The target was the PhnB protein from Flavobacteriaceae; the sequence shown may be one domain of it. All structures and binding effects described here are computed predictions, and none come from measurements.

Target sequence: MKLTPYLAFDGNCQEAMEYYKELLNGTLDVKKFADAPETMETPDFMMQKVMHAQLQFGDQKIYACDTMQPNLVRGNDLHLSLNILDAEEAAAVFNGLAEGGEINMPFKDVFWGGKFGMVKDRFGTQWMISTEEMGAST

Starting nanobody, numbered sequentially along the chain: QVQLQESGGGLVQAGGSLRLSCAASGNTDGAIRWGWYRQAPGKEREFVAGIFMMGPYYADSVKGRFTISRDNAKNTVYLQMNSLKPEDTAVYYCAAIFSDDLKVYWGQGTQVTVSS

A model of the two together, with the target as the first chain:
């Protein structure tokens, strides 16, 4: 059984996923609607849209696409949590996600151990970055 | 070998409705992307409607009148066509992509004729 996040974007999926690729040192595959063989015409409004993207980093994957709905709604309740044991690497990832984003909790020492921060990046994806697994202090 | 078969075409009066079906057969599990296209005599094939994981999308000429839907268990896509106009007269084709190799499968087409 596997759980894989699937992210929806409002036209900027490729930009977001390339950004995550660089921050996470991952491998990215992007299939645009326009990449279909020439016999399957792509409407003009879809030329830039991503049909399916896969980012792989370590043994993990993130899937993504662009939505066709004009009113994508994001909540404030879902987060992607990364555990990055090296504090310098964790800080670099946090700071990278924070560029143009919104810091909900600064990345610093926390009472349950290690460093932790929360950020909503400039694409609207919400992250938690920790140097220790949450709940592992049992 | 994947094959697509359209059905549900026919003759209908303007303002009427038709529901097209396209069933996929062969060794495949669910399409990544379905599309409906149409070709009127002497014209190029044009996009009508599509559906992928994150929902449907439509050509402006059919938005609000046509609805694409799918039944993944039956490997089938549908096109509900309401408020039909004579200009909707065409051969309707379904297309699908089943894997990340982006190979496109086409049906043979079904005729829709809308009389005034």
């Amino acid at each position: 059984m596997k759980l894989t996040p699937y992210l929806a974007f409002d036209g900027n999926c490729q930009e977001a996923m390339e950004y995550y690729k660089e921050l996470l040192n991952g491998t990215l595959d992007v299939k645009k609607f326009a990449d279909a063989p020439e016999t399957m015409e792509t409407p003009d409004f879809m030329m830039q849209k991503v049909m399916h993207a896969q980012l792989q980093f370590g043994d993990q994957k993130i899937y993504a696409c662009d939505t066709m709905q004009p009113n994508l709604v994001r909540g404030n309740d879902l987060h992607l949590s990364l555990n990055i044991l090296d504090a310098e690497e964790a800080a670099a990832v946090f700071n990278g996600l924070a560029e143009g984003g919104e810091i909900n909790m600064p990345f610093k020492d926390v009472f349950w151990g290690g460093k932790f921060g929360m950020v909503k990046d400039r694409f609207g994806t919400q992250w938690m970055i920790s140097t220790e697994e949450m709940g592992a202090s049992t | 070998q994947v094959q697509l078969q359209e059905s549900g075409g026919g003759l209908v009066q303007a303002g009427g409705s038709l529901r097209l079906s396209c069933a996929a057969s062969g060794n495949t599990d669910g399409a990544i992307r379905w599309g409906w296209y149409r070709q009127a005599p002497g014209k190029e094939r044009e996009f009508v409607a599509g559906i992928f994981m994150m929902g449907p999308y439509y050509a402006d000429s059919v938005k609000g009148r046509f609805t694409i839907s799918r039944d993944n268990a039956k490997n089938t896509v549908y096109l509900q066509m309401n408020s039909l106009k004579p200009e909707d007269t065409a051969v309707y084709y379904c297309a699908a992509i089943f894997s990340d190799d982006l190979k496109v499968y086409w049906g043979q087409g079904t005729q829709v004729t809308v009389s005034s």

## Design 1: F52Y + M53Q + V104D

Annotation: F52Y + M53Q + V104D, predicted to be probably a better binder. Two of these mutations sat in CDR2 and the third in CDR3. The binder's F52 had lain against the target's F33, M51, C65 and M68. Y52 kept all of those contacts and added side-chain hydrogen bonds to the backbone of D66 and M68. At position 53, Q53 still touched the target's Y6, as M53 had. D104 held V104's place beside P37 and M40 and gained a hydrogen bond to T39. A likely reason for the gain is that the new polar groups found partners while the nonpolar contacts survived, though the three mutations were not separated. All three were carried into the working design.

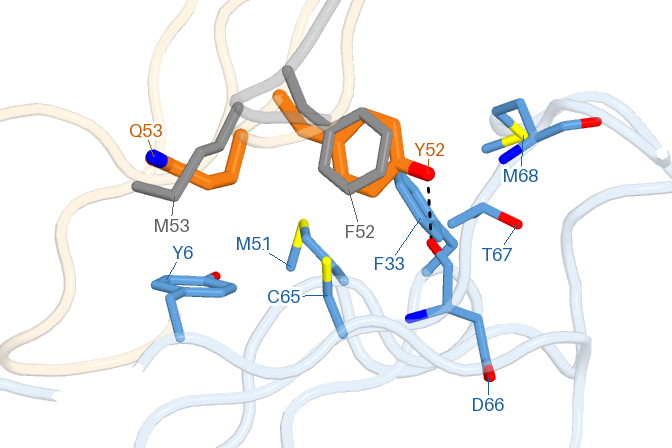
The binder mutations F52Y and M53Q, with old side chains in gray, new ones in orange and target residues, including Y6, F33, C65, D66 and M68, in blue. Throughout, dashed lines are the polar contacts of just the one model drawn; a bond that most other predictions lack is treated as absent in the text.

## Design 2: I97L + L102F

A change was made to the binder: I97L + L102F, both in CDR3. The predicted outcome for binding was an improvement. I97 had rested on the target's A36 and M40; L97 reached P37 and M51 as well. L102 had touched K31 and D35, and F102 kept both while adding A36 and M51. The larger aromatic ring at 102 probably covered more of the target's nonpolar surface, but the pair arrived together, so neither mutation can claim the gain. Both joined the working design.

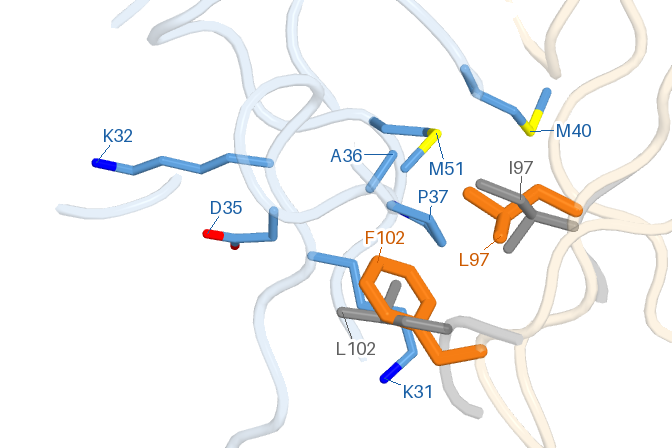
The binder mutations I97L and L102F beside the target's K31, D35, A36, P37, M40 and M51.

## Design 3: R33L + D104Y

Given R33L + D104Y, the variant was expected to fall far short of the working design in binding the target. In CDR1, R33 had lain against the target's F33, M40 and M51 and hydrogen-bonded to T42 and to the backbone of M40 and E41. L33 kept only M51. In CDR3, Y104 touched A36 and P37 but lost M40 and the hydrogen bond to T39. The whole binder also shifted in the model, and Y37 in the framework lost its contacts with E41. Tyrosine may simply have been too bulky for aspartate's place, but this design could not say which mutation did the harm. Neither was kept.

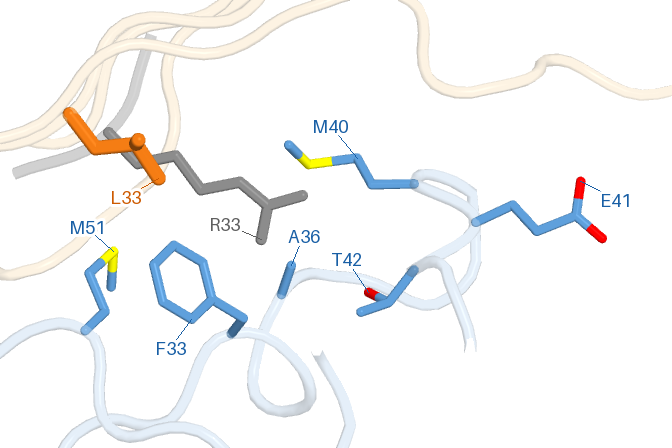
The binder mutation R33L near the target's F33, M40, E41, T42 and M51.

## Design 4: G55Y

Once G55Y was introduced, the modelled interaction between binder and target weakened severely. G55 sat in CDR2 and had no lasting contact with the target. With tyrosine there, the model could not settle on a dependable placement for the binder, so there are no new contacts to read. The probable problem was size: a large ring now had to fit where glycine had no side chain at all. The working design kept G55.

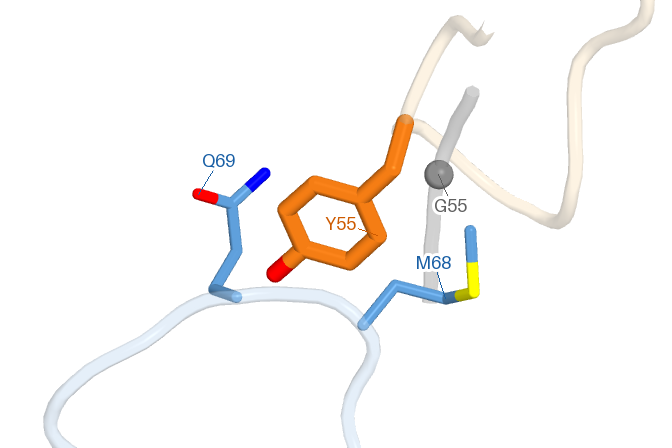
The binder mutation G55Y near the target's M68 and Q69.

## Design 5: Y52E + L97D + D104F

Annotation: Y52E + L97D + D104F, predicted to be probably a much worse binder. Y52 had combined broad nonpolar contact with hydrogen bonds to the backbone of D66 and M68. L97 had covered A36, P37, M40 and M51, and D104 had bonded to T39. The variant gave no trustworthy pose, so what replaced these contacts is unknown. One plausible reason is that two new acidic side chains faced a largely nonpolar surface, although the three mutations cannot be told apart. All were dropped.

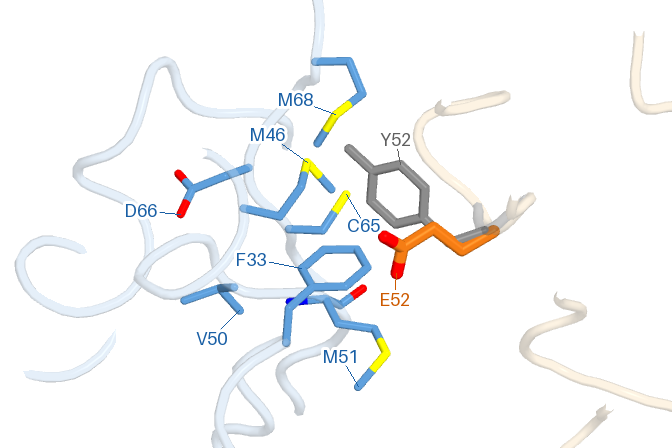
The binder mutation Y52E, laid onto the earlier design's pose, near the target's F33, M51, C65, D66 and M68.

## Design 6: L97F + S99G

A change was made to the binder: L97F + S99G, both in CDR3. The predicted outcome for binding was a steep decline. L97 had been in close contact with the target's A36, P37, M40 and M51, whereas S99 had only grazed K31. The model found no reliable arrangement for the variant. Phenylalanine is nonpolar like leucine, so loss of greasy character does not account for the result, and the contacts offer no further explanation. The working design stayed as it was.

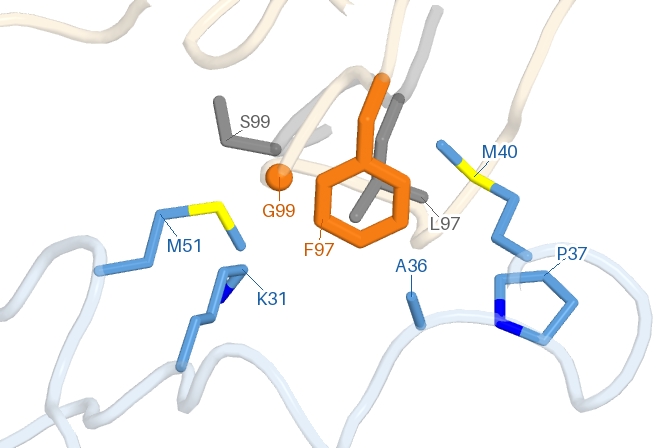
The binder mutations L97F and S99G near the target's K31, A36, P37, M40 and M51.

## Design 7: R33S + D104M

Given R33S + D104M, the variant was expected to fall far short of the working design in binding the target. R33 in CDR1 had covered the target's F33, M40 and M51 while hydrogen-bonding to its neighbors, and D104 in CDR3 had touched P37 and M40 and bonded to T39. No firm pose emerged for the variant. Serine is small and polar, so it probably left those nonpolar residues poorly covered, but D104M changed at the same time and may share the blame. Both mutations were discarded.

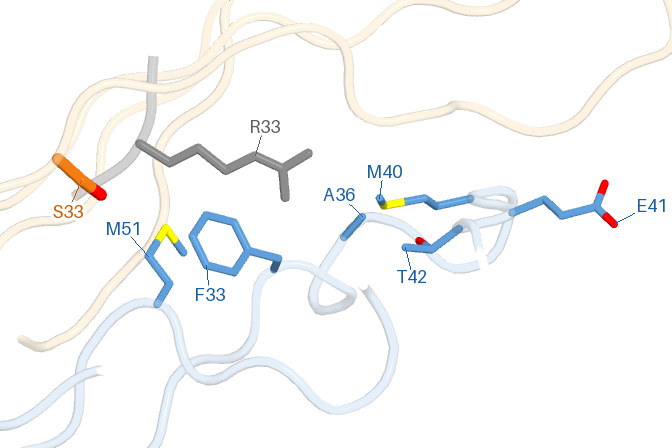
The binder mutation R33S near the target's F33, M40, E41, T42 and M51.

## Design 8: Y52N + L97I + D104R

Once Y52N + L97I + D104R was introduced, the modelled interaction between binder and target weakened drastically. The mutations replaced Y52 in CDR2, with its nonpolar contacts and backbone hydrogen bonds, and two CDR3 residues: L97, which lay over A36, P37, M40 and M51, and D104, the partner of T39. L97I restored the starting residue at 97. Again the model gave no pose worth interpreting. Asparagine has no ring to spread over F33, M51, C65 and M68, which may have contributed, but the design does not isolate it. None of the three was kept.

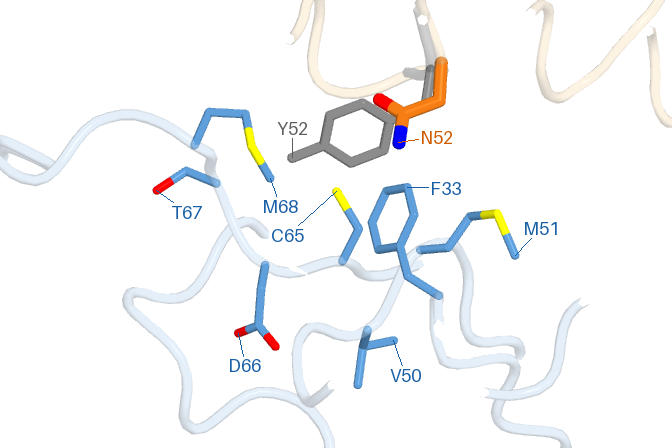
The binder mutation Y52N, laid onto the earlier design's pose, near the target's F33, M51, C65, D66 and M68.

## Design 9: Y52P + F102V

Annotation: Y52P + F102V, predicted to be probably a much worse binder. Y52 in CDR2 had contacted F33, M51, C65 and M68, with hydrogen bonds to the backbone of D66 and M68. F102 in CDR3 had covered K31, D35, A36 and M51. The variant's placement was too uncertain to show which contacts remained. Both replacements are smaller and lack an aromatic ring, so they probably covered less of the target. The two effects could not be separated, and the working design was unchanged.

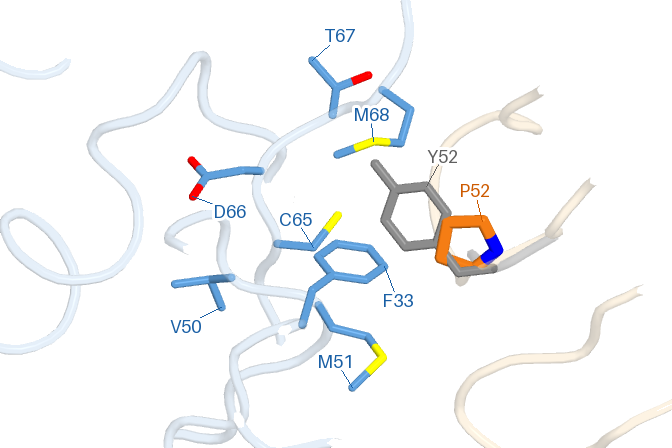
The binder mutation Y52P near the target's F33, M51, C65, D66 and M68.

## Design 10: R33L

A change was made to the binder: R33L, this time alone. The predicted outcome for binding was an improvement. L33 kept the contacts with the target's F33, M40 and M51 but gave up the arginine's hydrogen bonds to T42 and to the backbone of M40 and E41. Nearby, Y52 gained contact with M46, while F102 let go of M51. A nonpolar side chain probably suited these nonpolar neighbors better than a charged one. The result also recast Design 3, which had the same background: its predicted failure came from D104Y, or from that mutation's combination with L33, not from R33L by itself. L33 entered the working design.

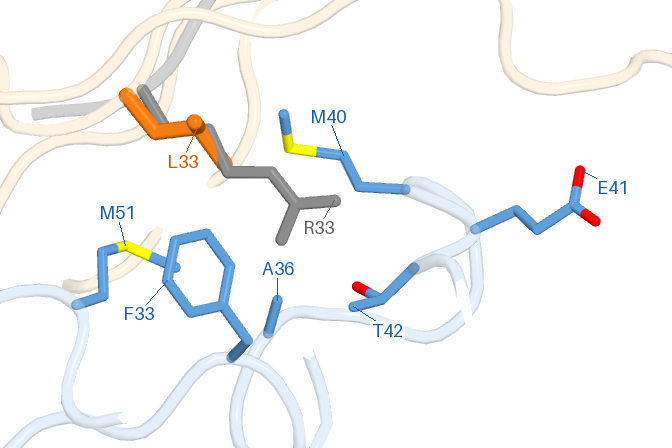
The binder mutation R33L near the target's F33, M40, E41, T42 and M51.

## Design 11: P56G + Y57F

Given P56G + Y57F, the variant was expected to surpass the working design in binding the target. Both positions were in CDR2. Residue 56 only brushed M68 before and after. Y57 had lain against the target's F33, P43, F45 and M46; F57 kept all but F45 and added T42 and M68. In the framework, Y37 gained a hydrogen bond to the backbone of M40 but lost its packing against E41. Losing the tyrosine's hydroxyl probably suited this mostly nonpolar pocket, though P56G may have helped too. Both mutations were carried forward.

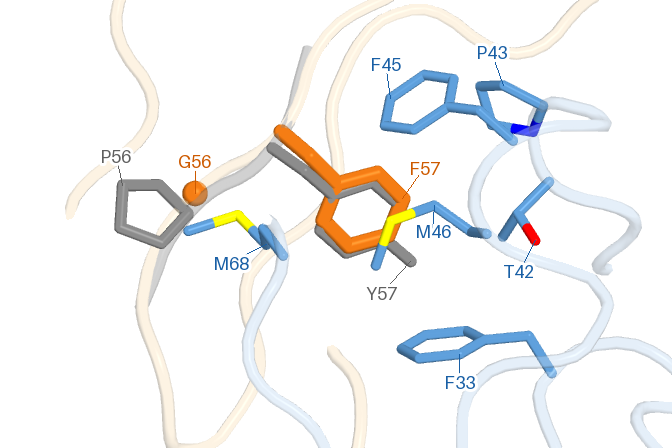
The binder mutations P56G and Y57F near the target's F33, T42, P43, F45, M46 and M68.

## Design 12: Y52F

Once Y52F was introduced, the modelled interaction between binder and target weakened greatly. This mutation removed only a hydroxyl group. F52 still met the target's F33, C65 and M68, and it touched M51 and D66 in place of M46. What vanished were the hydrogen bonds to the backbone of D66 and M68. Their loss is the likeliest reason for the decline, since the nonpolar contact was largely preserved. The working design kept Y52.

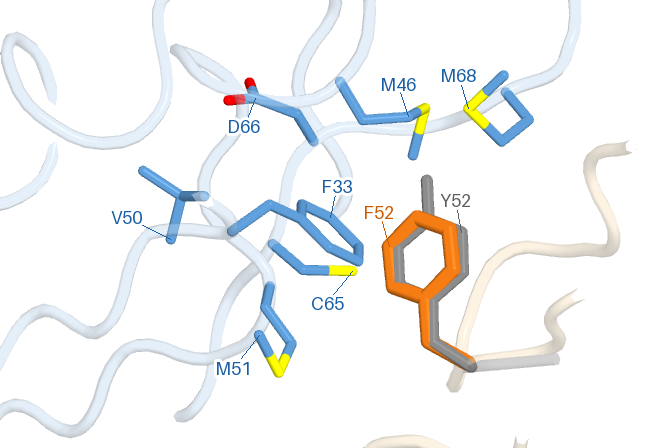
The binder mutation Y52F near the target's F33, M46, M51, C65, D66 and M68.

## Design 13: G55E + F57Y

Annotation: G55E + F57Y, predicted to be probably a worse binder. In CDR2, E55 made new contacts with the target's M68 and Q69. Y57 hydrogen-bonded to the backbone of E41 and lay against E41, T42 and P43, but lost F33, M46 and M68, which F57 had covered. L33 also lost its contacts with F33 and M51. The new polar contacts probably did not repay the nonpolar ones given up, though the two mutations were not tested apart. Both were rejected.

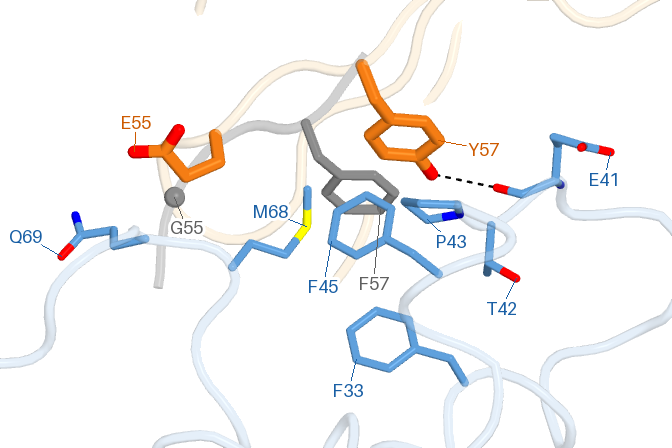
The binder mutations G55E and F57Y near the target's F33, E41, T42, P43, M68 and Q69.

## Design 14: I32T

A change was made to the binder: I32T, in CDR1. The predicted outcome for binding was a severe decline. I32 had rested on the target's M51 and H52; T32 kept M51 but lost H52, and Q53 nearby lost C65. Threonine is more polar than isoleucine, so it was probably a poorer match for M51. The working design retained I32.

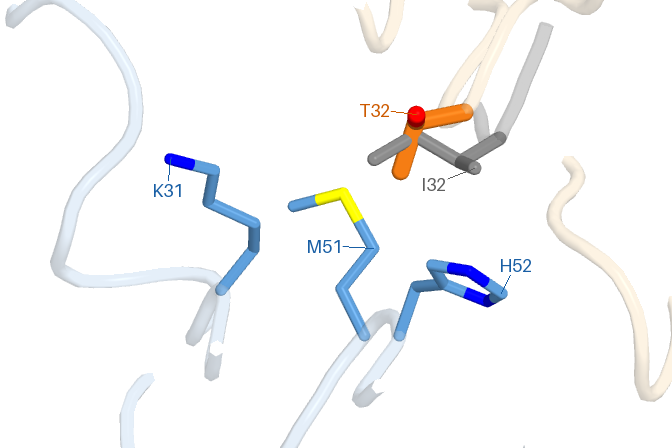
The binder mutation I32T near the target's K31, M51 and H52.

## Design 15: L97F

Given L97F alone, the variant was expected to fall short of the working design in binding the target. F97 kept every contact L97 had made, with A36, P37, M40 and M51, and added K31. The backbone of S99 also formed a hydrogen bond to K31. These contacts do not explain the decline; the larger ring may have fitted less comfortably, but that is only a guess. L97 stayed.

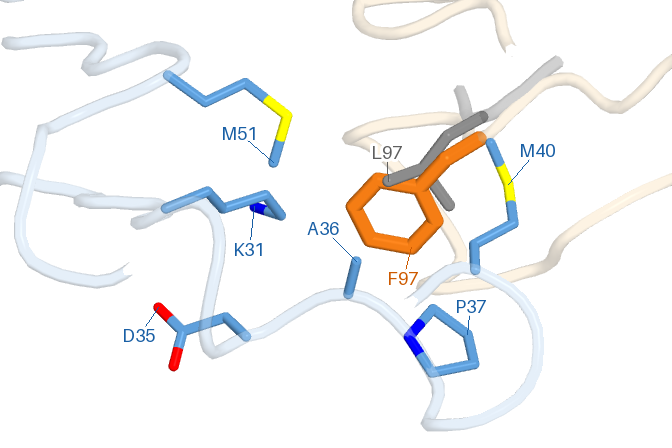
The binder mutation L97F near the target's K31, A36, P37, M40 and M51.

## The final design

The best design overall was the working design reached with P56G + Y57F. It was predicted to bind far better than the starting nanobody, through a confidently modelled interface.

Final nanobody: QVQLQESGGGLVQAGGSLRLSCAASGNTDGAILWGWYRQAPGKEREFVAGIYQMGGFYADSVKGRFTISRDNAKNTVYLQMNSLKPEDTAVYYCAALFSDDFKDYWGQGTQVTVSS

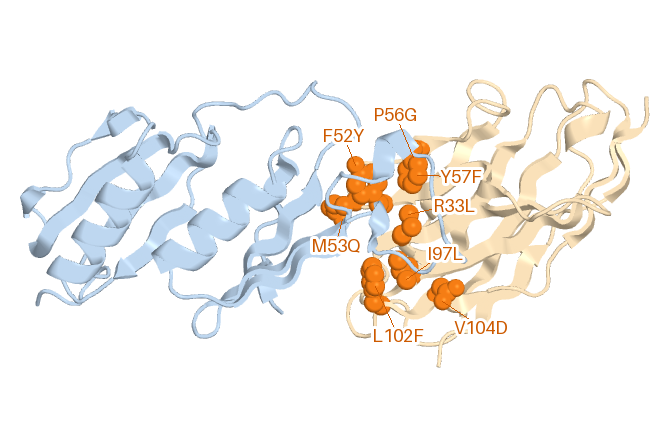
The whole final complex, with the target in pale blue, the binder in pale orange and the side chains that differ from the start as orange spheres.

## What this target wants from a binder

The predictions favor a largely nonpolar binding surface with a few well-placed polar groups. In CDR1, they favor isoleucine at 32 and leucine at 33, set against the target's M51 and its F33, M40 and M51 respectively. Threonine at 32 did badly alone; serine at 33 failed only in company.

In CDR2, position 52 calls for tyrosine, which pairs an aromatic ring with hydrogen bonds to the backbone of D66 and M68. Phenylalanine alone fell far behind. Phenylalanine looks favorable at 57, facing F33, M46 and M68, but both tests there included another mutation. Glycine is the safer choice at 55: tyrosine alone was strongly disfavored, and glutamate did poorly alongside F57Y.

In CDR3, leucine is favored at 97 over A36, P37, M40 and M51, since phenylalanine lost ground even alone. Phenylalanine at 102 and aspartate at 104, near T39, belong to the best design, but their separate contributions remain unproven. Larger replacements for D104 are best avoided: all those tried came in failing combinations, and tyrosine is the most suspect because R33L succeeded without it.